# A nanobody against Chloroflexota pyridoxamine 5'-phosphate oxidase

The nanobody covered a patch of pyridoxamine 5'-phosphate oxidase from Chloroflexota where strands bearing small and aromatic side chains lie beside an acidic loop.

Target sequence: MPRLERPHFDPSYGITGEPEGASWPATEAKLAASRNYWVATTRRDGAPHAKPVWGLWRDGALWFGCAANSVTGRNLARDPRIAVHLESGDDTVILEGRVQVIAPTPELVLAYNRKYAQPDDQEAEGAAWYRFAPSVALTWLESDFLKTAARWVFN

Starting nanobody: QVQLQESGGGLVQAGGSLRLSCAASGNLRSFSAVGWYRQAPGKEREFVAGISRKGKIKYADSVKGRFTISRDNAKNTVYLQMNSLKPEDTAVYYCAVRLLDEDGPSPFKYYWGQGTQVTVSS

Here is the predicted structure of the unmutated complex.
Amino acid sequence: MPRLERPHFDPSYGITGEPEGASWPATEAKLAASRNYWVATTRRDGAPHAKPVWGLWRDGALWFGCAANSVTGRNLARDPRIAVHLESGDDTVILEGRVQVIAPTPELVLAYNRKYAQPDDQEAEGAAWYRFAPSVALTWLESDFLKTAARWVFN
Amino acid sequence: QVQLQESGGGLVQAGGSLRLSCAASGNLRSFSAVGWYRQAPGKEREFVAGISRKGKIKYADSVKGRFTISRDNAKNTVYLQMNSLKPEDTAVYYCAVRLLDEDGPSPFKYYWGQGTQVTVSS
Repeated sequence: MPRLERPHFDPSYGITGEPEGASWPATEAKLAASRNYWVATTRRDGAPHAKPVWGLWRDGALWFGCAANSVTGRNLARDPRIAVHLESGDDTVILEGRVQVIAPTPELVLAYNRKYAQPDDQEAEGAAWYRFAPSVALTWLESDFLKTAARWVFN
Repeated sequence: QVQLQESGGGLVQAGGSLRLSCAASGNLRSFSAVGWYRQAPGKEREFVAGISRKGKIKYADSVKGRFTISRDNAKNTVYLQMNSLKPEDTAVYYCAVRLLDEDGPSPFKYYWGQGTQVTVSS
């Protein structure tokens, strides 16, 4: 369970009290149910790059893969820093941190493939796989932003 | 978008042969794998045979020695020669390709044909 903090707001907003209605278990349910995960990486010159990926949210981490020679693959090989966000800007989940390059277990690959109704195939020539356990997450409901906005800190 | 069309299915007596073809709209050299899967009624789709981009061939144990997968890159076509057919081979056969490109969302994403029925009578 990550530590719950208040986001860093401009003091003029006058925000008081703890973020209410914020729930990490509810956020994890959104992460697990999501089909697409938008990943942001940095190019060699520092420019941003973003694309959607498939992924499996499990054990406090996002597990995903891509072609090793893709822009995303080359970016992460050089600089493992990543931001990941879900589809909605109205019901928002943003994760920040670093990826770890991994070789997924056969069980993890099977679960990943079943999520996307793909064959139980373990061979992915030319792929790179990552485990992403966030260091920070940001969550909010736009319709109730001041009460729900939360910063989640992981260790 | 990748499109795949299977042909060559049909009804055959046990011990007979069929040759399935799969025509692809994309360049076969662009795919990291091509292969055949099958699904019998009430069962999950299962792997039959596949060829990697480097030419590594794999078969399901149930078809080894009876089925042969091949491809013709010039015709963008994948073949499955099925010999010594058994009633247990009755299924819809699907051609599938795996695309591992720069913009793909997953190293395991497959694109599928419509399927062709193979029925093996006893």

In the starting design, the binder's CDR3 lay across target Trp54, Gly65, Cys66 and Ala127, while its framework residues Tyr37 and Trp112 rested on target Pro119. Numbering is sequential along each chain and follows no antibody scheme. All structures were modeled, so every effect on binding is a prediction rather than a measurement.

## 1. Leu100→Thr/Ser106→Ile

In the binder's CDR3, Leu100 lay against target Gly126, while Ser106 touched target Trp54 and hydrogen-bonded to target Tyr112. Changing both was expected to reduce affinity sharply. No reliable pose emerged, though isoleucine's extra bulk and lack of a hydroxyl may have contributed.

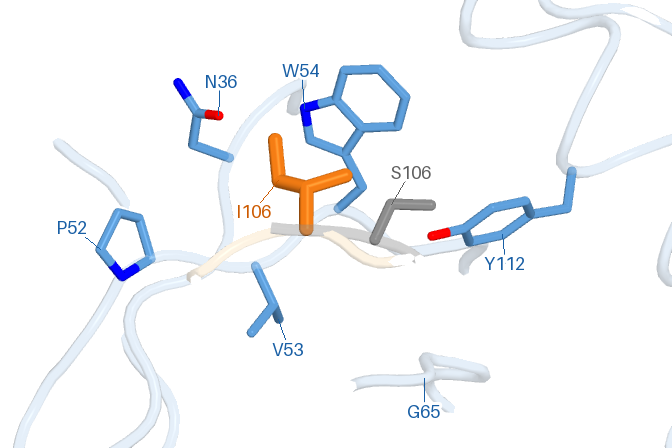
Ser106→Ile is overlaid on the earlier pose near target Trp54 and Tyr112, with the old side chain gray, the new one orange and target residues blue. Dashes in these pictures mark polar contacts in a single prediction; the discussion ignores those that don't recur across predictions.

## 2. Leu100→Ser/Pro105→Val

Binder Leu100 touched target Gly126, and binder Pro105 met target Trp54 through packing and a backbone hydrogen bond. Predicted affinity fell, leaving the starting design as the running best. The variant could not be placed confidently. Losing proline's rigidity or leucine's nonpolar surface could have unsettled the loop.

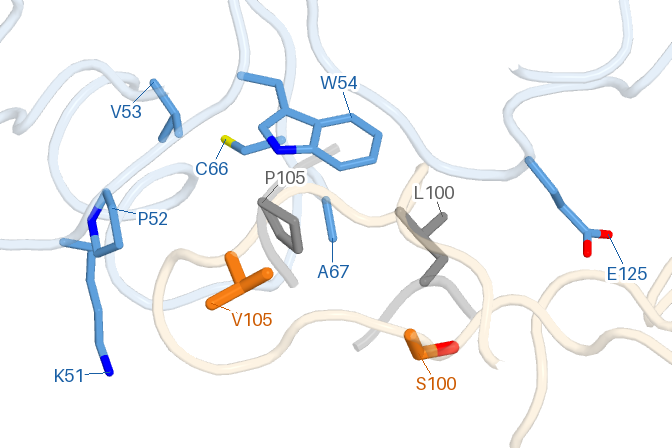
Leu100→Ser/Pro105→Val is shown with target Val53, Trp54 and Ala67.

## 3. Ser52→Thr/Lys56→Arg

The binder's CDR2 residues Ser52 and Lys56 only grazed target Glu125 and Glu123, respectively. This pair of changes was expected to enhance affinity and was carried forward. Arg56 formed a salt bridge with target Glu123, which Thr52 merely brushed. Arginine's longer reach was a plausible cause, although neither change was tried alone.

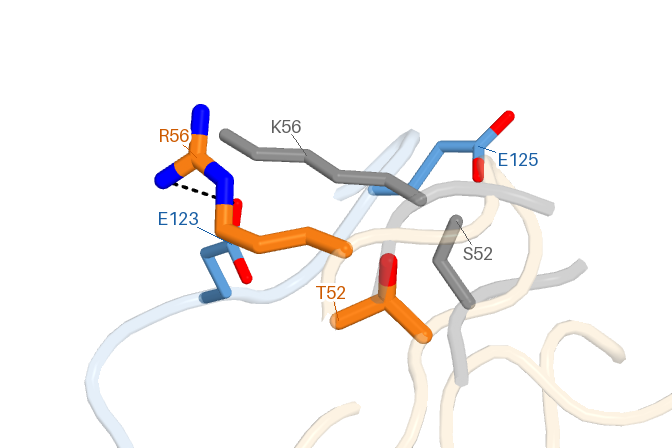
Ser52→Thr/Lys56→Arg appears beside target Glu123 and Glu125.

## 4. Gly104→Tyr/Pro107→His

The backbone of binder Gly104 hydrogen-bonded to target Lys51, and binder Pro107 sat on target Gly65, Cyt66 and Ala127. A large reduction in affinity was expected. Modeling gave no dependable pose, so crowding of this close-fitting stretch by the aromatic rings remained only a possibility.

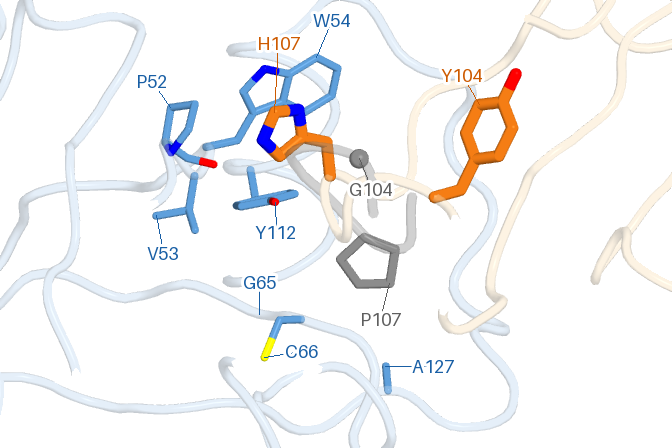
Gly104→Tyr/Pro107→His is overlaid on the earlier pose near target Trp54, Gly65 and Cys66.

## 5. Lys54→Gln/Lys109→Phe

Binder Lys54 leaned on target Glu125, and binder Lys109 on target Trp54. Replacing them was expected to reduce affinity greatly. The binding mode became uncertain. Removing two positive charges may have weakened attraction to the acidic site.

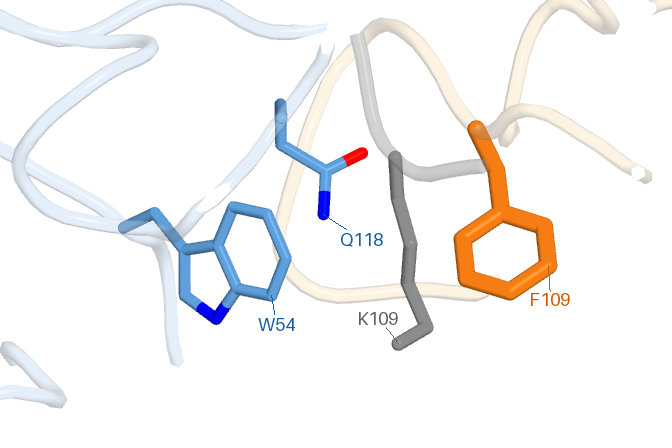
Lys109→Phe is shown with target Trp54 and Gln118.

## 6. Ser30→Arg/Lys54→Ser/Arg98→Lys/Tyr110→Phe

On the binder, Ser30 had no steady partner and Lys54 touched target Glu125. Arg98 formed a salt bridge with target Asp121 and bonded to the target's Glu123 backbone. Tyr110 lay on target Pro119 and hydrogen-bonded to target Gln118 and Asp121. Together the changes were expected to enhance affinity, and this variant became the running best.

The pose shifted. Binder Ser54 and Thr52 now hydrogen-bonded to target Glu125, and Lys98 kept the salt bridge while reaching target Gln122 and Ala124. Arg30 found no steady partner, Phe110 made only faint contact, and Ser106 lost target Tyr112. Better engagement of the acidic loop may have outweighed those losses, but no single change could be credited.

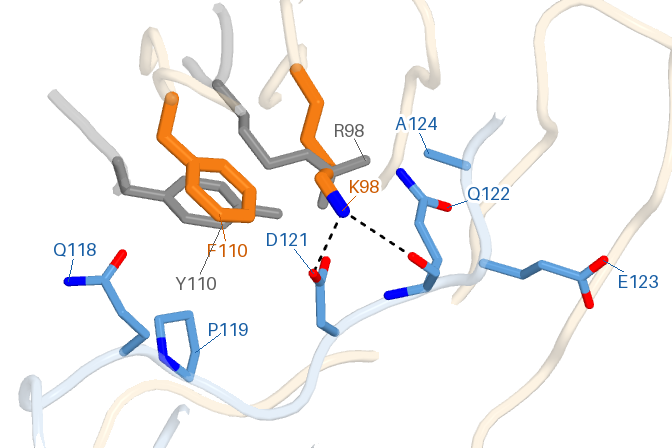
Arg98→Lys/Tyr110→Phe appears beside target Gln118, Pro119, Asp121 and Gln122.

## 7. Ser32→His/Ser54→Tyr

Both binder serines hydrogen-bonded to target Glu125, Ser32 to its backbone. The variant was expected to reduce affinity. His32 kept the backbone bond, but Tyr54 only rested against the glutamate, and binder Thr52 lost its bond too. A new salt bridge from binder Lys58 to target Glu123 apparently did not compensate.

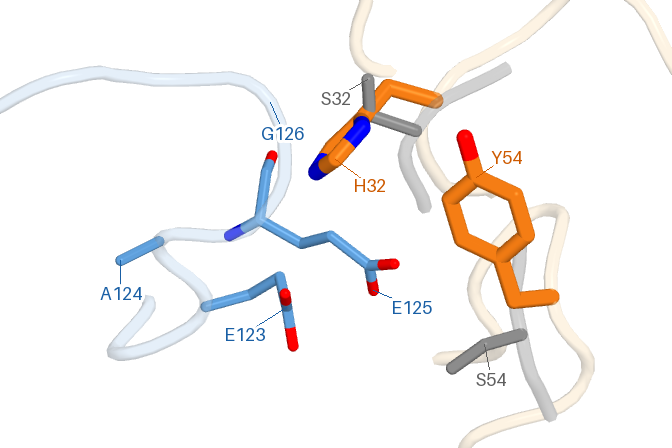
Ser32→His/Ser54→Tyr is shown around target Ala124 and Glu125.

## 8. Asp103→Tyr/Phe110→Met

Binder Asp103 brushed target Lys51, while binder Phe110 skimmed target Gln118 and Asp121. Expected affinity was essentially unchanged, and neither change was kept. Tyr103 remained peripheral and Met110 settled on target Pro119. The old side chains probably had little to lose.

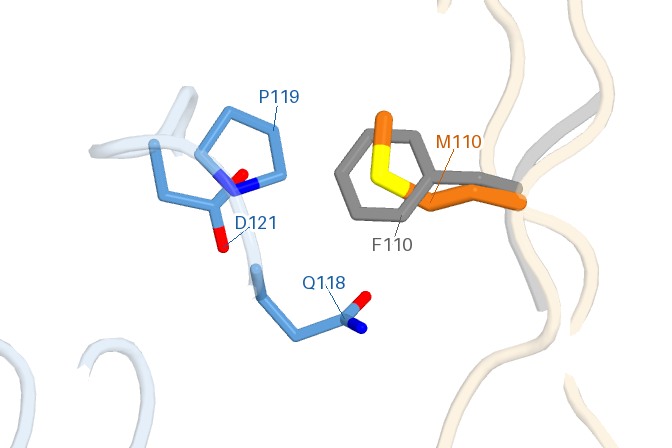
Phe110→Met appears with target Gln118, Pro119 and Asp121.

## 9. Ser32→Gly/Ser54→Asp

These changes again replaced the binder serines bonded to target Glu125. A reduction in affinity was predicted. Gly32 lost the hydrogen bond, and Asp54, though bonding through its backbone, brought a negative charge close to the glutamate. Repulsion and the missing hydroxyls were both plausible costs.

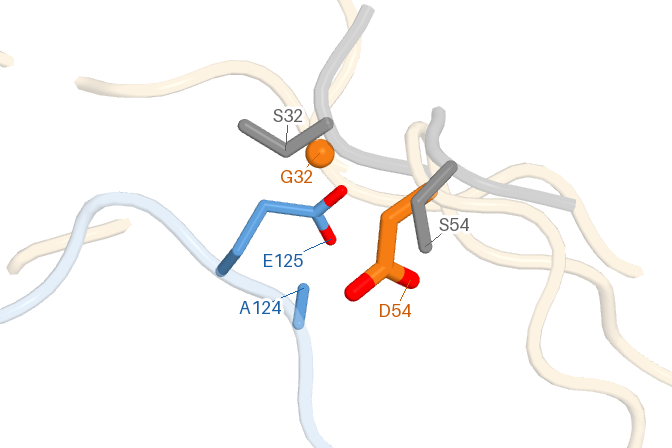
Ser32→Gly/Ser54→Asp is shown beside target Ala124 and Glu125.

## 10. Pro107→Ile/Phe110→Tyr

Binder Pro107 sat among target Gly65, Cys66, Ala127 and Trp129, while binder Phe110 hardly reached target Gln118 and Asp121. Expected to enhance affinity, this variant became the running best. Ile107 kept proline's partners and added target Tyr112. Tyr110 lay along target Gln118 and Pro119 and hydrogen-bonded to target Asp121, as binder Tyr37 now did. Binder Arg56 traded its salt bridge for a backbone bond. Fuller nonpolar packing and the restored hydroxyl may both have helped.

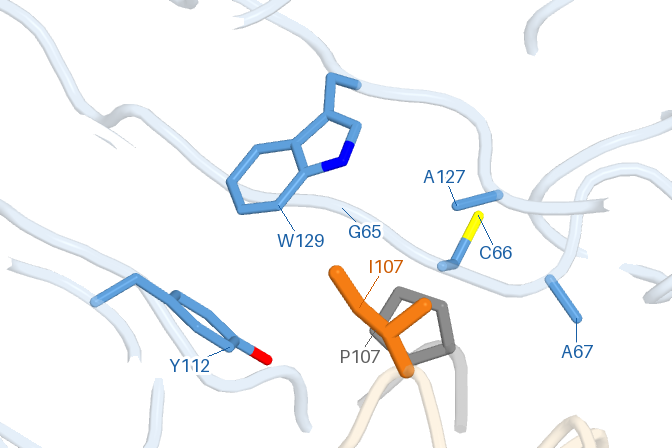
Pro107→Ile appears among target Gly65, Cys66, Tyr112, Ala127 and Trp129.

## 11. Leu100→Ile/Ile107→Pro

Binder Leu100 touched target Ala67 and Gly126, and binder Ile107 filled the pocket beside target Tyr112 and Trp129. Predicted affinity dropped steeply. Pro107 reached neither aromatic residue, Ile100 lost target Gly126, and binder Tyr37 and Phe47 let go of target Asp121. Since proline had served in earlier designs, the altered branching at position 100 may have shared the blame.

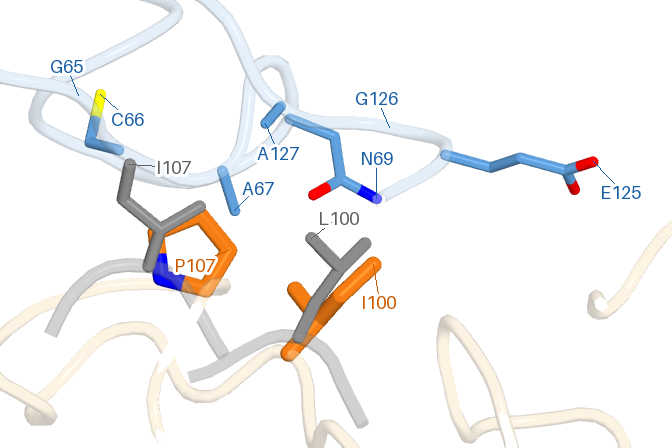
Leu100→Ile/Ile107→Pro is shown with target Cys66, Ala67, Gly126 and Ala127.

## 12. Thr52→Tyr/Ser54→Lys/Lys58→Thr/Ile107→Leu

Binder Thr52 and Ser54 hydrogen-bonded to target Glu125, Lys58 touched target Gln122, and Ile107 occupied the pocket by target Trp129. The combination was expected to reduce affinity severely. Leu107 retained the pocket contacts, but Tyr52 and Lys54 offered only packing and Thr58 lost touch. Framework contacts with target Asp121 also disappeared. The damage therefore seemed to lie along the acidic loop.

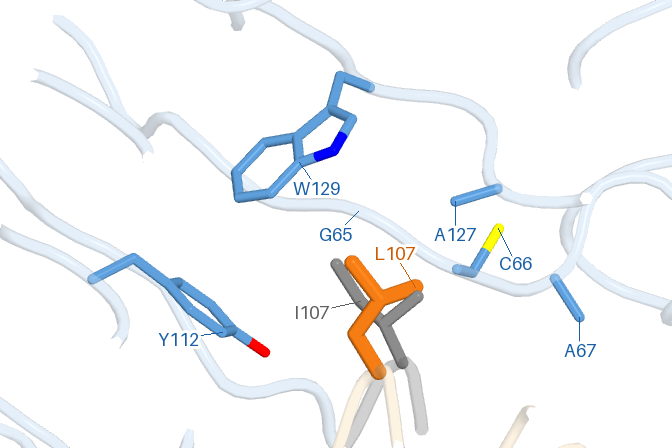
Ile107→Leu appears among target Cys66, Tyr112, Ala127 and Trp129.

## 13. Gly50→Leu/Asp103→Glu

Binder Gly50 scarcely met target Gln122, and binder Asp103 only brushed target Lys51. Enhanced affinity was expected, and both changes were carried forward. Leu50 lay against target Asp121 and Glu123, while Glu103 stayed peripheral. Binder Arg56 regained its salt bridge to target Glu123, and binder Lys58 bonded to the target's Asp121 backbone. Leucine may have filled a gap beside the loop, though its effect was not isolated.

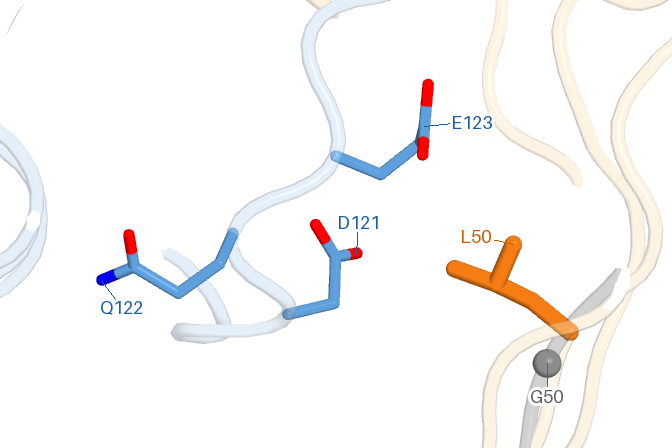
Gly50→Leu is shown beside target Asp121, Gln122 and Glu123.

## 14. Arg56→Lys/Gly104→Glu

Binder Arg56 formed salt bridges with target Glu123 and Glu125, and the binder's Gly104 backbone bonded to target Lys51. These changes were expected to reduce affinity substantially. Lys56 paired only with target Glu123, while Glu104 kept the backbone bond. Binder Tyr37, Phe47 and Leu50 lost contacts with target Asp121, although binder Glu102 gained target His49 and Val71. Lysine probably could not span both glutamates, and an added acid may have suited this site poorly.

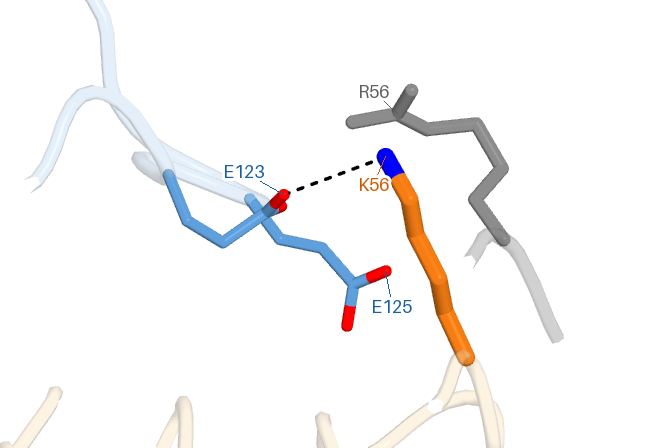
Arg56→Lys appears with target Glu123 and Glu125.

## 15. Glu102→Gly/Phe108→Val

Binder Glu102 lightly touched target Lys51, Ala67 and Ser70, and binder Phe108 rested on target Ala124 and Ala127. Predicted affinity held about level, so the running best stood. Both new residues made only glancing contact, while the binder's Arg53 backbone gained a bond to target Glu125. The contacts did not clearly explain why losing the ring cost so little.

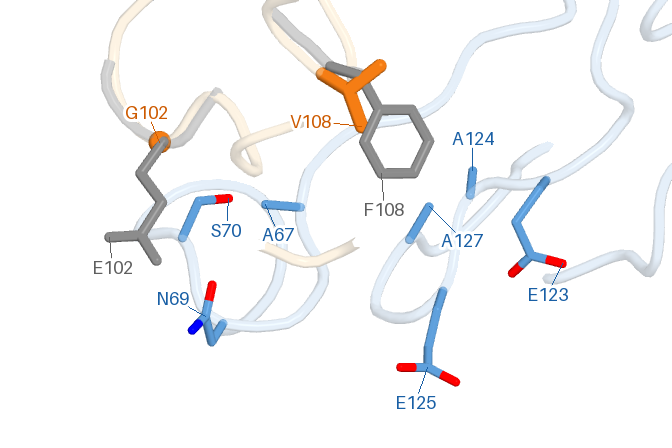
Glu102→Gly/Phe108→Val is shown with target Ser70, Ala124 and Ala127.

## The final design and what the target favors

Variant 13 was the best overall, with predicted affinity far above that of the starting design. It carried Ser30→Arg/Gly50→Leu/Ser52→Thr/Lys54→Ser/Lys56→Arg/Arg98→Lys/Asp103→Glu/Pro107→Ile.

Final nanobody: QVQLQESGGGLVQAGGSLRLSCAASGNLRRFSAVGWYRQAPGKEREFVALITRSGRIKYADSVKGRFTISRDNAKNTVYLQMNSLKPEDTAVYYCAVKLLDEEGPSIFKYYWGQGTQVTVSS

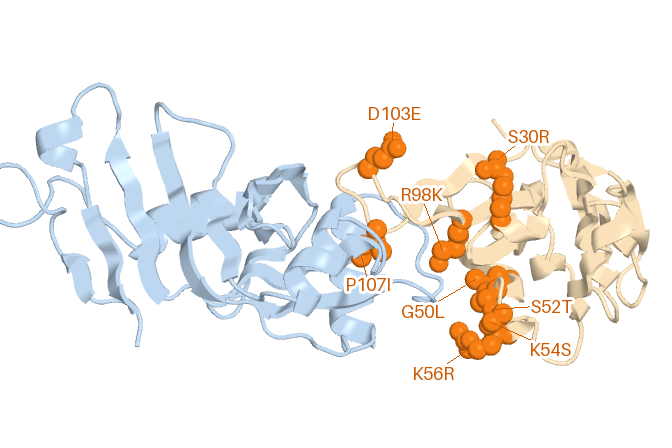
The final complex shows the target in pale blue and the binder in pale orange, with side chains that differ from the start as orange spheres.

The predictions favored a binder that surrounded target Asp121, Glu123 and Glu125 with hydrogen-bond donors and positive charge. On the binder, that meant small hydroxyl side chains at 32, 52 and 54, arginine at 56, lysines at 58 and 98, and tyrosines at 37 and 110, with Leu50 packed alongside.

In CDR3, they favored an aliphatic side chain at 107 large enough to reach target Tyr112, leucine at 100, and an intact Gly104, Pro105 and Ser106 against target Lys51 and Trp54. Binder positions 102, 103 and 108 appeared more tolerant.

The models disfavored bulky or acidic replacements for binder Ser54 and Gly104, histidine at 107, shorter or β-branched residues at 100, and removing Lys54 and Lys109 together. Because every variant combined changes, these preferences remain inferences.